# Substitutions in a minibinder against a nuclear transport factor 2 family protein

The target was a nuclear transport factor 2 family protein from Propionibacteriales.

Target sequence: MEAAVNKQAAINGYAAFSAMDPEAAMKDISDSILWVVGGNNLLTGEYVGKQAVGDLWMKIVEKGFKTTPREFIAEGDKVVVLCDTELDGELGQTADVLSYDAEGKLVRFDTFGDEAVLDRVFPI

Starting binder: SEEERQEAIKAHKKAKKETLETMAELEALKGSGNAEIIDAMLEELGRIVFILTVKIMPGEAQN

Modelled complex:
């Protein structure tokens, strides 16, 4: 959708997630969502669909995951979100890349900067 | 089975309701002398509410 619409959807999603409201956080997520986790850890891989994403969210939240967005940068069908994070008591930073479809639904999520922390918290 | 799934959802809804009630009670007890420890407890309970909410969510989350 338009960049301003995508940006607002991203803002709403991160706010809902921080409020511990996963149903609201999934409001603008596509049924065909592809959520990509990098690194070499137990979570590494691709998560397709809201159920798989929900399962992923439970695992990271169980380990104390929190993310605080500092900046939302929207252009075209993408929003980049610069985040301060916590996972298993470790502080970090990520750049999240959100890709939206023509209906304003999130169809792809990539996170960068968290691989070392994920490898340590979810070791193979 | 659908019956086992509906029983699990009911149990998760009950647990979520009870957790939210506990959080409300903790918030009511919060003062200047205990705010830090109560906030830590609310944070932990908030994660439990998140997890229970995902388990309750219809459709895609339930198969």
């Amino acid at each position: 959708m338009e960049a301003a619409v995508n940006k607002q959807a991203a803002i709403n999603g991160y706010a809902a997630f921080s409020a511990m409201d996963p149903e609201a956080a999934m409001k603008d997520i596509s049924d065909s969502i592809l959520w990509v986790v990098g690194g070499n850890n137990l979570l590494t891989g691709e998560y397709v669909g809201k159920q798989a994403v929900g399962d992923l969210w439970m695992k990271i939240v169980e380990k104390g995951f929190k993310t605080t967005p500092r900046e939302f940068i929207a252009e075209g069908d993408k929003v980049v979100v610069l985040c301060d994070t916590e996972l298993d008591g470790e502080l970090g930073q990520t750049a999240d890349v959100l890709s939206y479809d023509a209906e304003g639904k999130l169809v792809r999520f990539d996170t960068f900067g968290d691989e070392a922390v994920l490898d340590r918290v979810f070791p193979i | 089975s659908e019956e086992e799934r509906q029983e699990a959802i009911k149990a998760h809804k009950k647990a979520k309701k009870e957790t939210l009630e506990t959080m409300a009670e903790l918030e009511a007890l919060k003062g200047s002398g205990n705010a830090e420890i109560i906030d830590a407890m609310l944070e932990e309970l908030g994660r439990i509410v998140f997890i229970l909410t995902v388990k309750i969510m219809p459709g895609e989350a339930q198969n």

All structures and effects on binding described here were computed predictions, not measurements.

## Met57 to Lys and Glu60 to Tyr

The mutant combining Met57 to Lys and Glu60 to Tyr was predicted to bind less tightly than the running best, then the starting design. In the binder's second helix, Lys57 traded methionine's contacts with target Pro22, Glu23 and Met26 for a salt bridge to Glu23. Tyr60 removed a negative charge near target Asp31, kept the contact with Lys50 and reached Met26. Lost nonpolar packing may have outweighed the improved electrostatics, but neither substitution was tested alone.

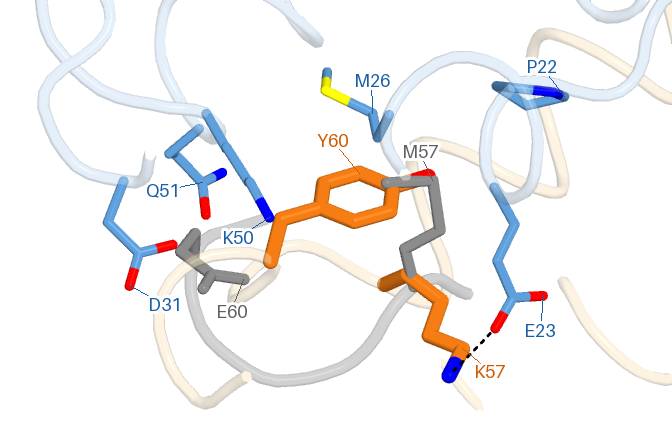
Met57 to Lys and Glu60 to Tyr, with old side chains gray, new ones orange and target residues, including Pro22, Glu23, Met26 and Asp31, blue. Each close-up shows one of several predicted models, with close polar atoms joined by dashes; the text counts only contacts that most of the models share.

## Val49 to Thr and Met57 to Ile

Val49 to Thr with Met57 to Ile was a large loss for predicted binding. Val49 had only grazed target Met20, while Met57 had lain across Pro22, Glu23 and Met26. The mutant could not be placed reliably on the target, and the responsible substitution remained unknown.

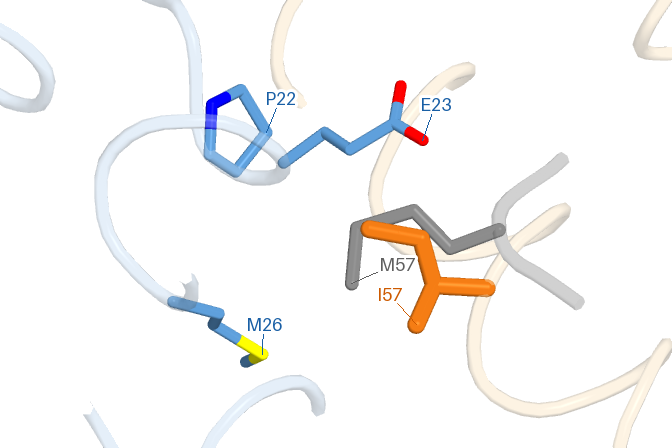
Met57 to Ile beside target Pro22, Glu23 and Met26.

## Met41 to Glu

Benchmarked against the running best, Met41 to Glu ranked higher for predicted binding and was carried forward. Neither side chain at this second-helix position touched the target consistently, so the contacts did not explain the gain.

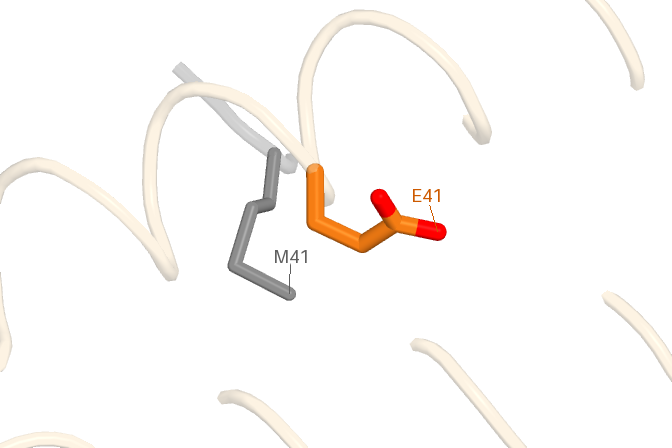
Met41 to Glu, with no target residue near enough to draw.

## Val54 to Leu and Gly59 to Leu

With Val54 to Leu and Gly59 to Leu included, the binder was expected to outbind the running best, and both were retained. Leu54 kept valine's contacts with target Pro22, Gly54 and Met58 and extended to Trp57. Position 59 made no lasting contact before or after. Nearby, binder Pro58 met target Gln51, and binder Met57 left Pro22. Fuller packing or a stiffer backbone without glycine could have helped, but the pairing prevented crediting either.

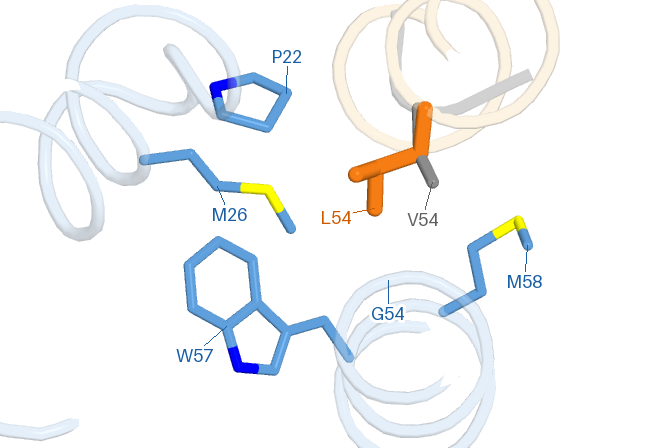
Val54 to Leu among target Pro22, Gly54, Trp57 and Met58.

## Phe50 to Leu

The Phe50 to Leu mutant was predicted to form a weaker complex than the running best. The phenylalanine ring had occupied a hydrophobic patch formed by target Phe17, Met20, Pro22, Trp57 and Val61. Leucine lost both aromatic partners, and binder Leu54 lost target Gly54, suggesting that leucine's shape fitted the patch less well.

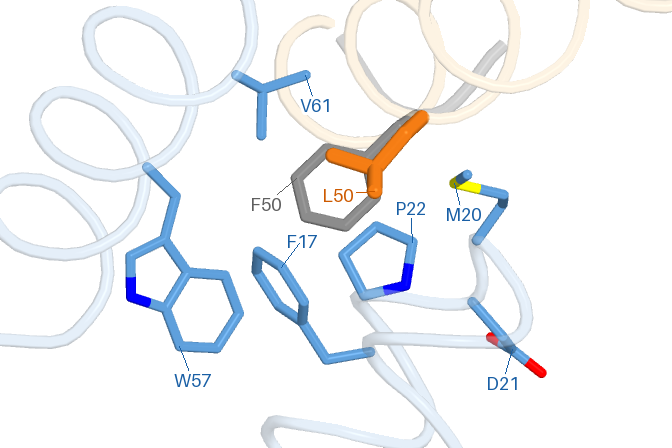
Phe50 to Leu near target Phe17, Met20, Pro22, Trp57 and Val61.

## Ile51 to Val

Ile51 to Val was neutral for predicted binding and was not adopted. Isoleucine had rested against Met58 and Val61 on a target helix, whereas valine touched Met58 and Glu62. The smaller branched side chain apparently sufficed.

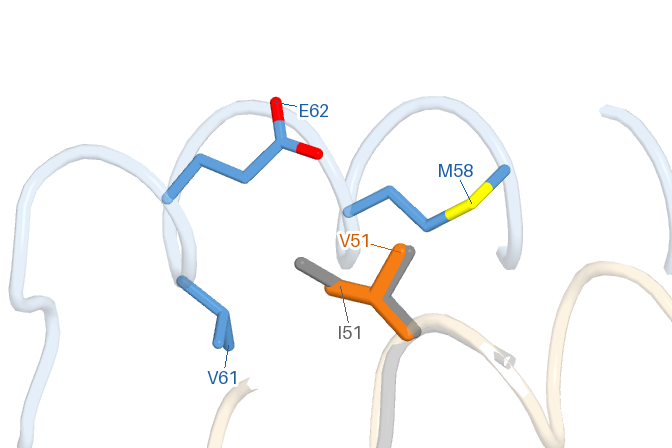
Ile51 to Val beside target Met58, Val61 and Glu62.

## Lys55 to Phe

Against the running best, Lys55 to Phe ranked lower for modelled binding. Lysine had lain along target Met58, which phenylalanine only brushed. A flexible chain probably followed this surface better than a rigid ring.

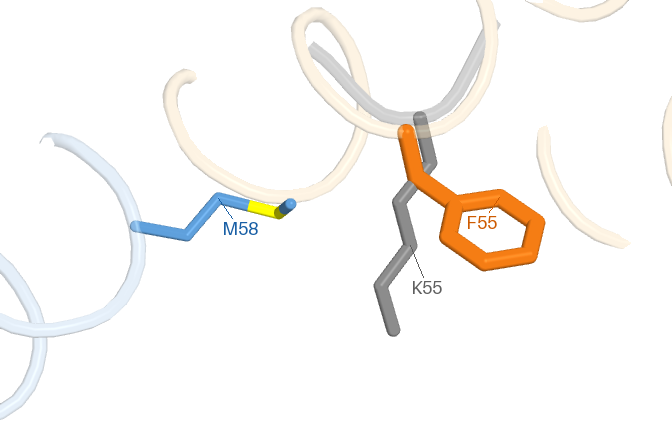
Lys55 to Phe beside target Met58.

## Phe50 to Lys

A binder carrying Phe50 to Lys was expected to fall far short of the running best. Lysine hydrogen-bonded to the backbone of target Phe17 and still touched Met20, Pro22 and Val61, but lost the packing with Phe17 and Trp57. The hydrogen bond probably could not repay the cost of placing a charge in nonpolar surroundings.

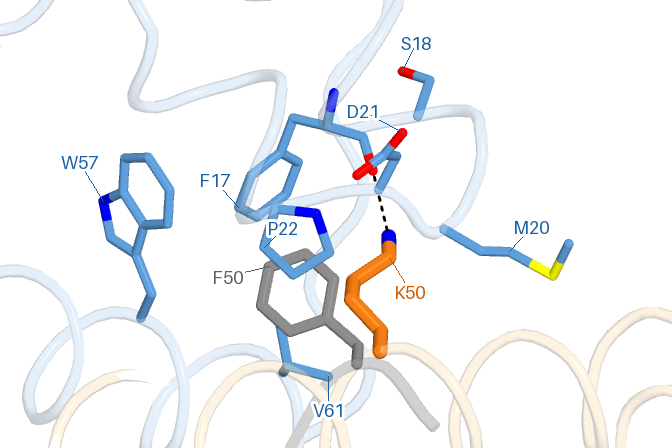
Phe50 to Lys near target Phe17, Met20, Pro22, Trp57 and Val61.

## Leu54 to Tyr

The Leu54 to Tyr mutant was predicted to bind far less tightly than the running best. Leucine had fitted among target Pro22, Gly54, Trp57 and Met58, but the tyrosine mutant gave no dependable binding arrangement. The space over Gly54, which lacks a side chain, may have been too shallow for the ring.

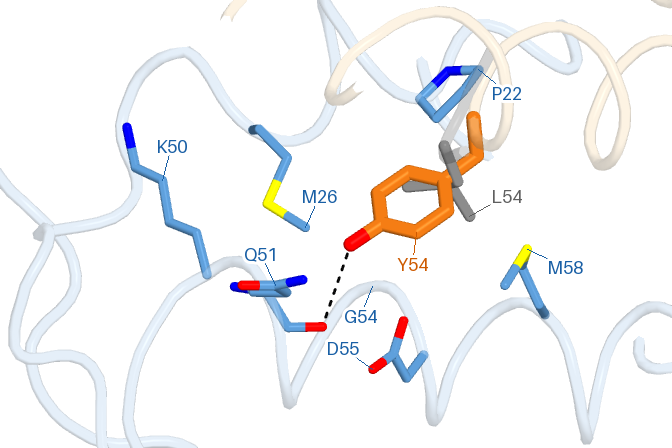
Leu54 to Tyr near target Pro22, Gly54 and Met58.

## Met57 to Thr

Met57 to Thr was a loss for predicted binding. Methionine had reached target Glu23 and Met26, while threonine kept only a marginal contact with Glu23. Binder Arg47 and Thr53 gained contacts with target Met20 and Glu23, respectively, but these apparently did not replace the long nonpolar side chain.

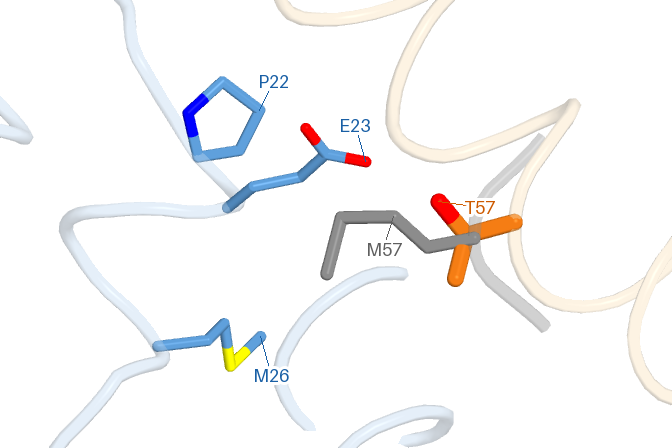
Met57 to Thr beside target Pro22, Glu23 and Met26.

## Phe50 to Tyr

Compared with the running best, Phe50 to Tyr ranked far lower for predicted binding. Tyrosine kept most of phenylalanine's partners, added target Asp21 and hydrogen-bonded to the Phe17 backbone. However, it lost Trp57, and binder Leu54 lost target Gly54. As with lysine, a polar tip seemed poorly tolerated here despite finding a partner.

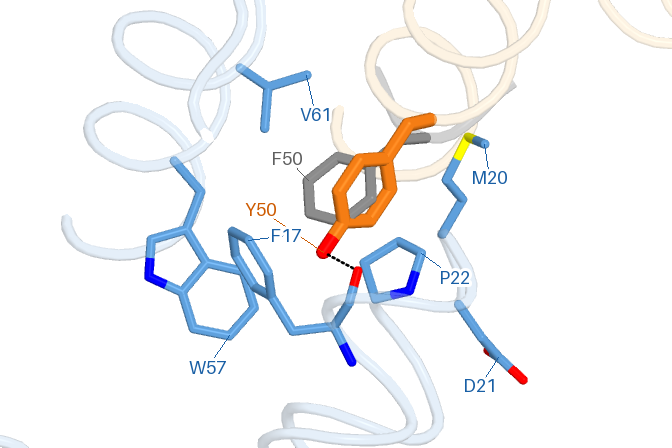
Phe50 to Tyr near target Phe17, Asp21, Pro22 and Trp57.

## Phe50 to Ile

With Phe50 to Ile, the binder was expected to track the running best closely, and phenylalanine was kept. Isoleucine touched target Met20, Pro22 and Val61 but not Phe17 or Trp57, so an aromatic ring appeared dispensable. Leucine had made the same contacts and fared worse, a difference the contacts left unexplained.

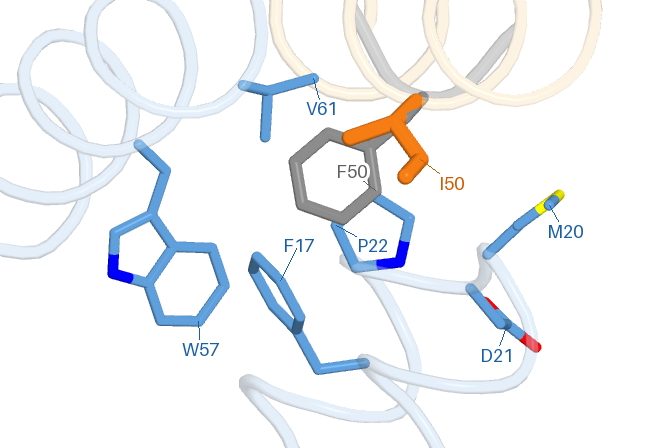
Phe50 to Ile near target Phe17, Met20, Pro22, Trp57 and Val61.

## Glu43 to Met

The Glu43 to Met mutant was predicted to bind about as tightly as the running best and was not retained. Methionine gave up a salt bridge to Lys66, on a target strand, for glancing contacts with Lys66 and Met20. The bridge therefore seemed to contribute little, as is common for exposed ion pairs.

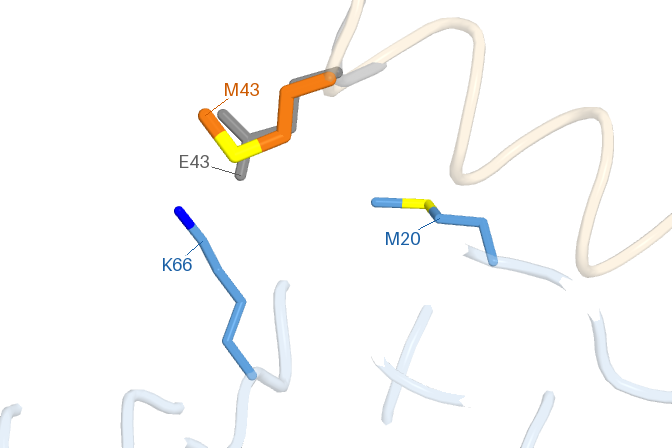
Glu43 to Met beside target Met20 and Lys66.

## Pro58 to Lys

Pro58 to Lys was a gain for predicted binding and entered the running best. Lysine preserved proline's contact with target Gln51 and added a salt bridge to Asp55, while binder Met57 regained target Pro22. The charge pairing plausibly helped, and removing proline may also have eased the end of the binder's second helix.

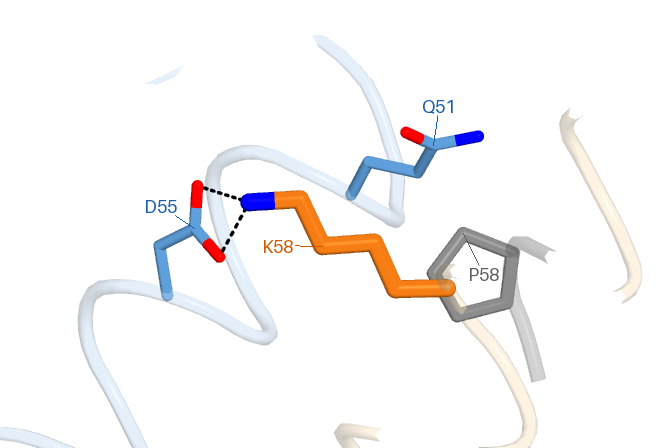
Pro58 to Lys beside target Gln51 and Asp55.

## Leu54 to Val

Benchmarked against the running best, Leu54 to Val ranked about equally for predicted binding, and leucine stayed. Valine lost target Trp57 but kept Pro22, Gly54 and Met58. Binder Met57 gained target Met26, and binder Lys58 formed a backbone hydrogen bond with target Gln51. Leucine's extra reach thus seemed unnecessary in this background, a further reason not to credit it alone for the earlier gain.

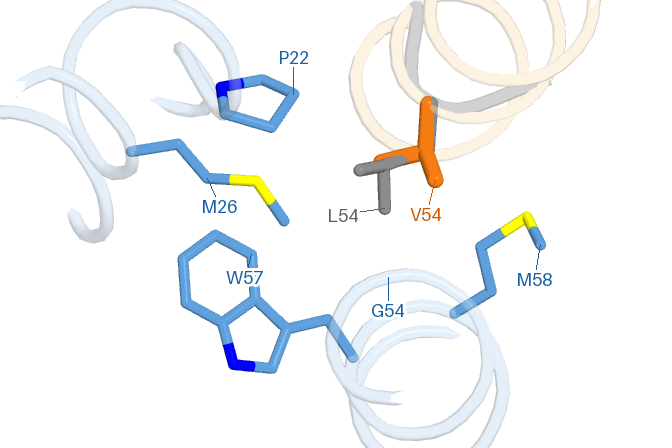
Leu54 to Val among target Pro22, Gly54, Trp57 and Met58.

## His12 to Tyr

A binder carrying His12 to Tyr was expected to perform much like the running best, which was left unchanged. The position lay in the binder's first helix, and neither residue engaged the target steadily.

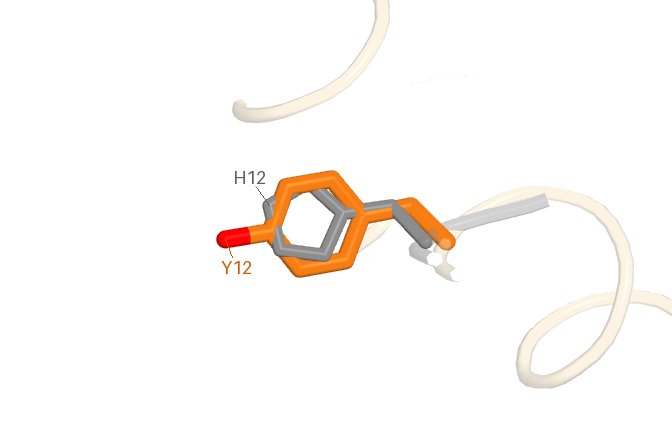
His12 to Tyr, with no target residue near enough to draw.

## Phe50 to His

The Phe50 to His mutant was predicted to bind less tightly than the running best. Histidine retained target Phe17, Met20, Pro22 and Val61 but missed Trp57. Binder Ile51 and Leu54 also lost target Met58 and Gly54, respectively, although new contacts formed toward the binder's C-terminus. The smaller, more polar ring probably suited the hydrophobic patch less well.

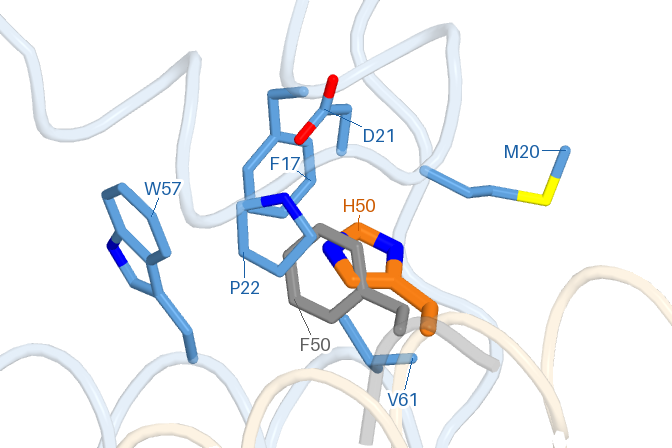
Phe50 to His near target Phe17, Met20, Pro22, Trp57 and Val61.

## Leu54 to Trp

Leu54 to Trp was a setback for predicted binding. Tryptophan kept target Gly54 and Met58 but left Pro22 and Trp57, instead touching Met26, Lys50 and Gln51 and hydrogen-bonding to Asp55. It seemed too bulky for leucine's niche, though its alternative placement might explain why it cost less than tyrosine.

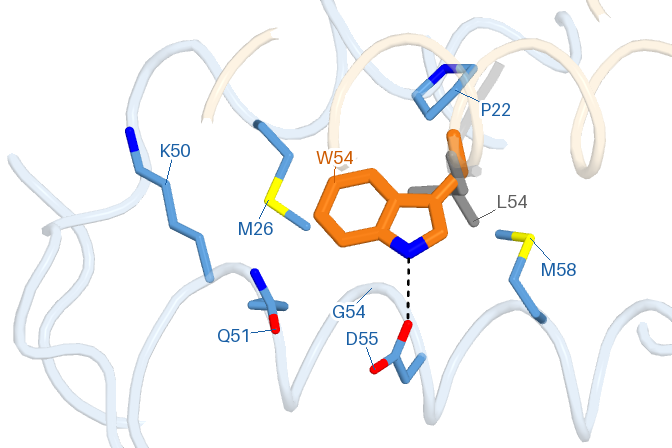
Leu54 to Trp near target Met26, Lys50, Gln51, Gly54, Asp55 and Met58.

## Gly46 to Ala

Against the running best, Gly46 to Ala ranked about the same for modelled binding and was not adopted. The added methyl firmed up a faint contact with Met20 in a target loop, while binder Ile51 lost target Val61. These small changes may have offset each other.

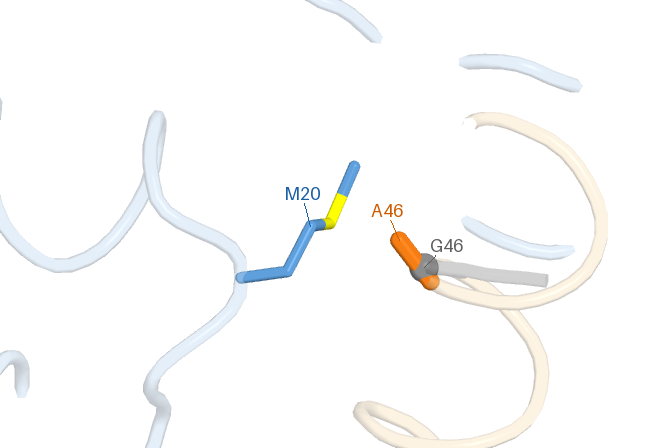
Gly46 to Ala beside target Met20.

## The final design and the target's preferences

The best design carried Met41 to Glu, Val54 to Leu, Pro58 to Lys and Gly59 to Leu. It ranked far above the start for predicted binding, with a confidently modelled interface.

Final binder: SEEERQEAIKAHKKAKKETLETMAELEALKGSGNAEIIDAELEELGRIVFILTLKIMKLEAQN

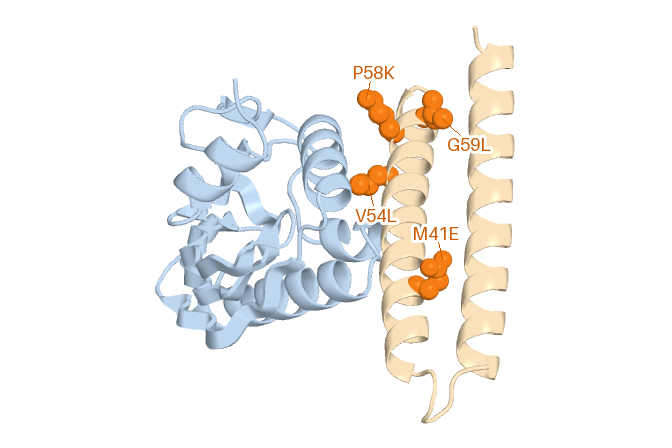
The final complex, with the target pale blue, the binder pale orange and side chains differing from the start as orange spheres.

The predictions favored a largely nonpolar face on the binder's second helix. Position 50 worked best as phenylalanine or isoleucine against the target patch around Met20, Pro22 and Val61. Position 54 suited a compact aliphatic residue, leucine or valine, over target Gly54, and position 51 accepted isoleucine or valine against target Met58. Methionine was preferred at 57, beside target Pro22 and Glu23.

Around this core, the predictions favored lysine at 55 along target Met58 and lysine at 58 paired with target Asp55. Glutamate at 41 helped without a steady contact, whereas the salt bridge from 43 was dispensable. They disfavored leucine and polar or charged side chains at 50, large aromatics at 54, phenylalanine at 55 and threonine at 57. New hydrogen bonds did not rescue side chains that appeared to fit the nonpolar core poorly.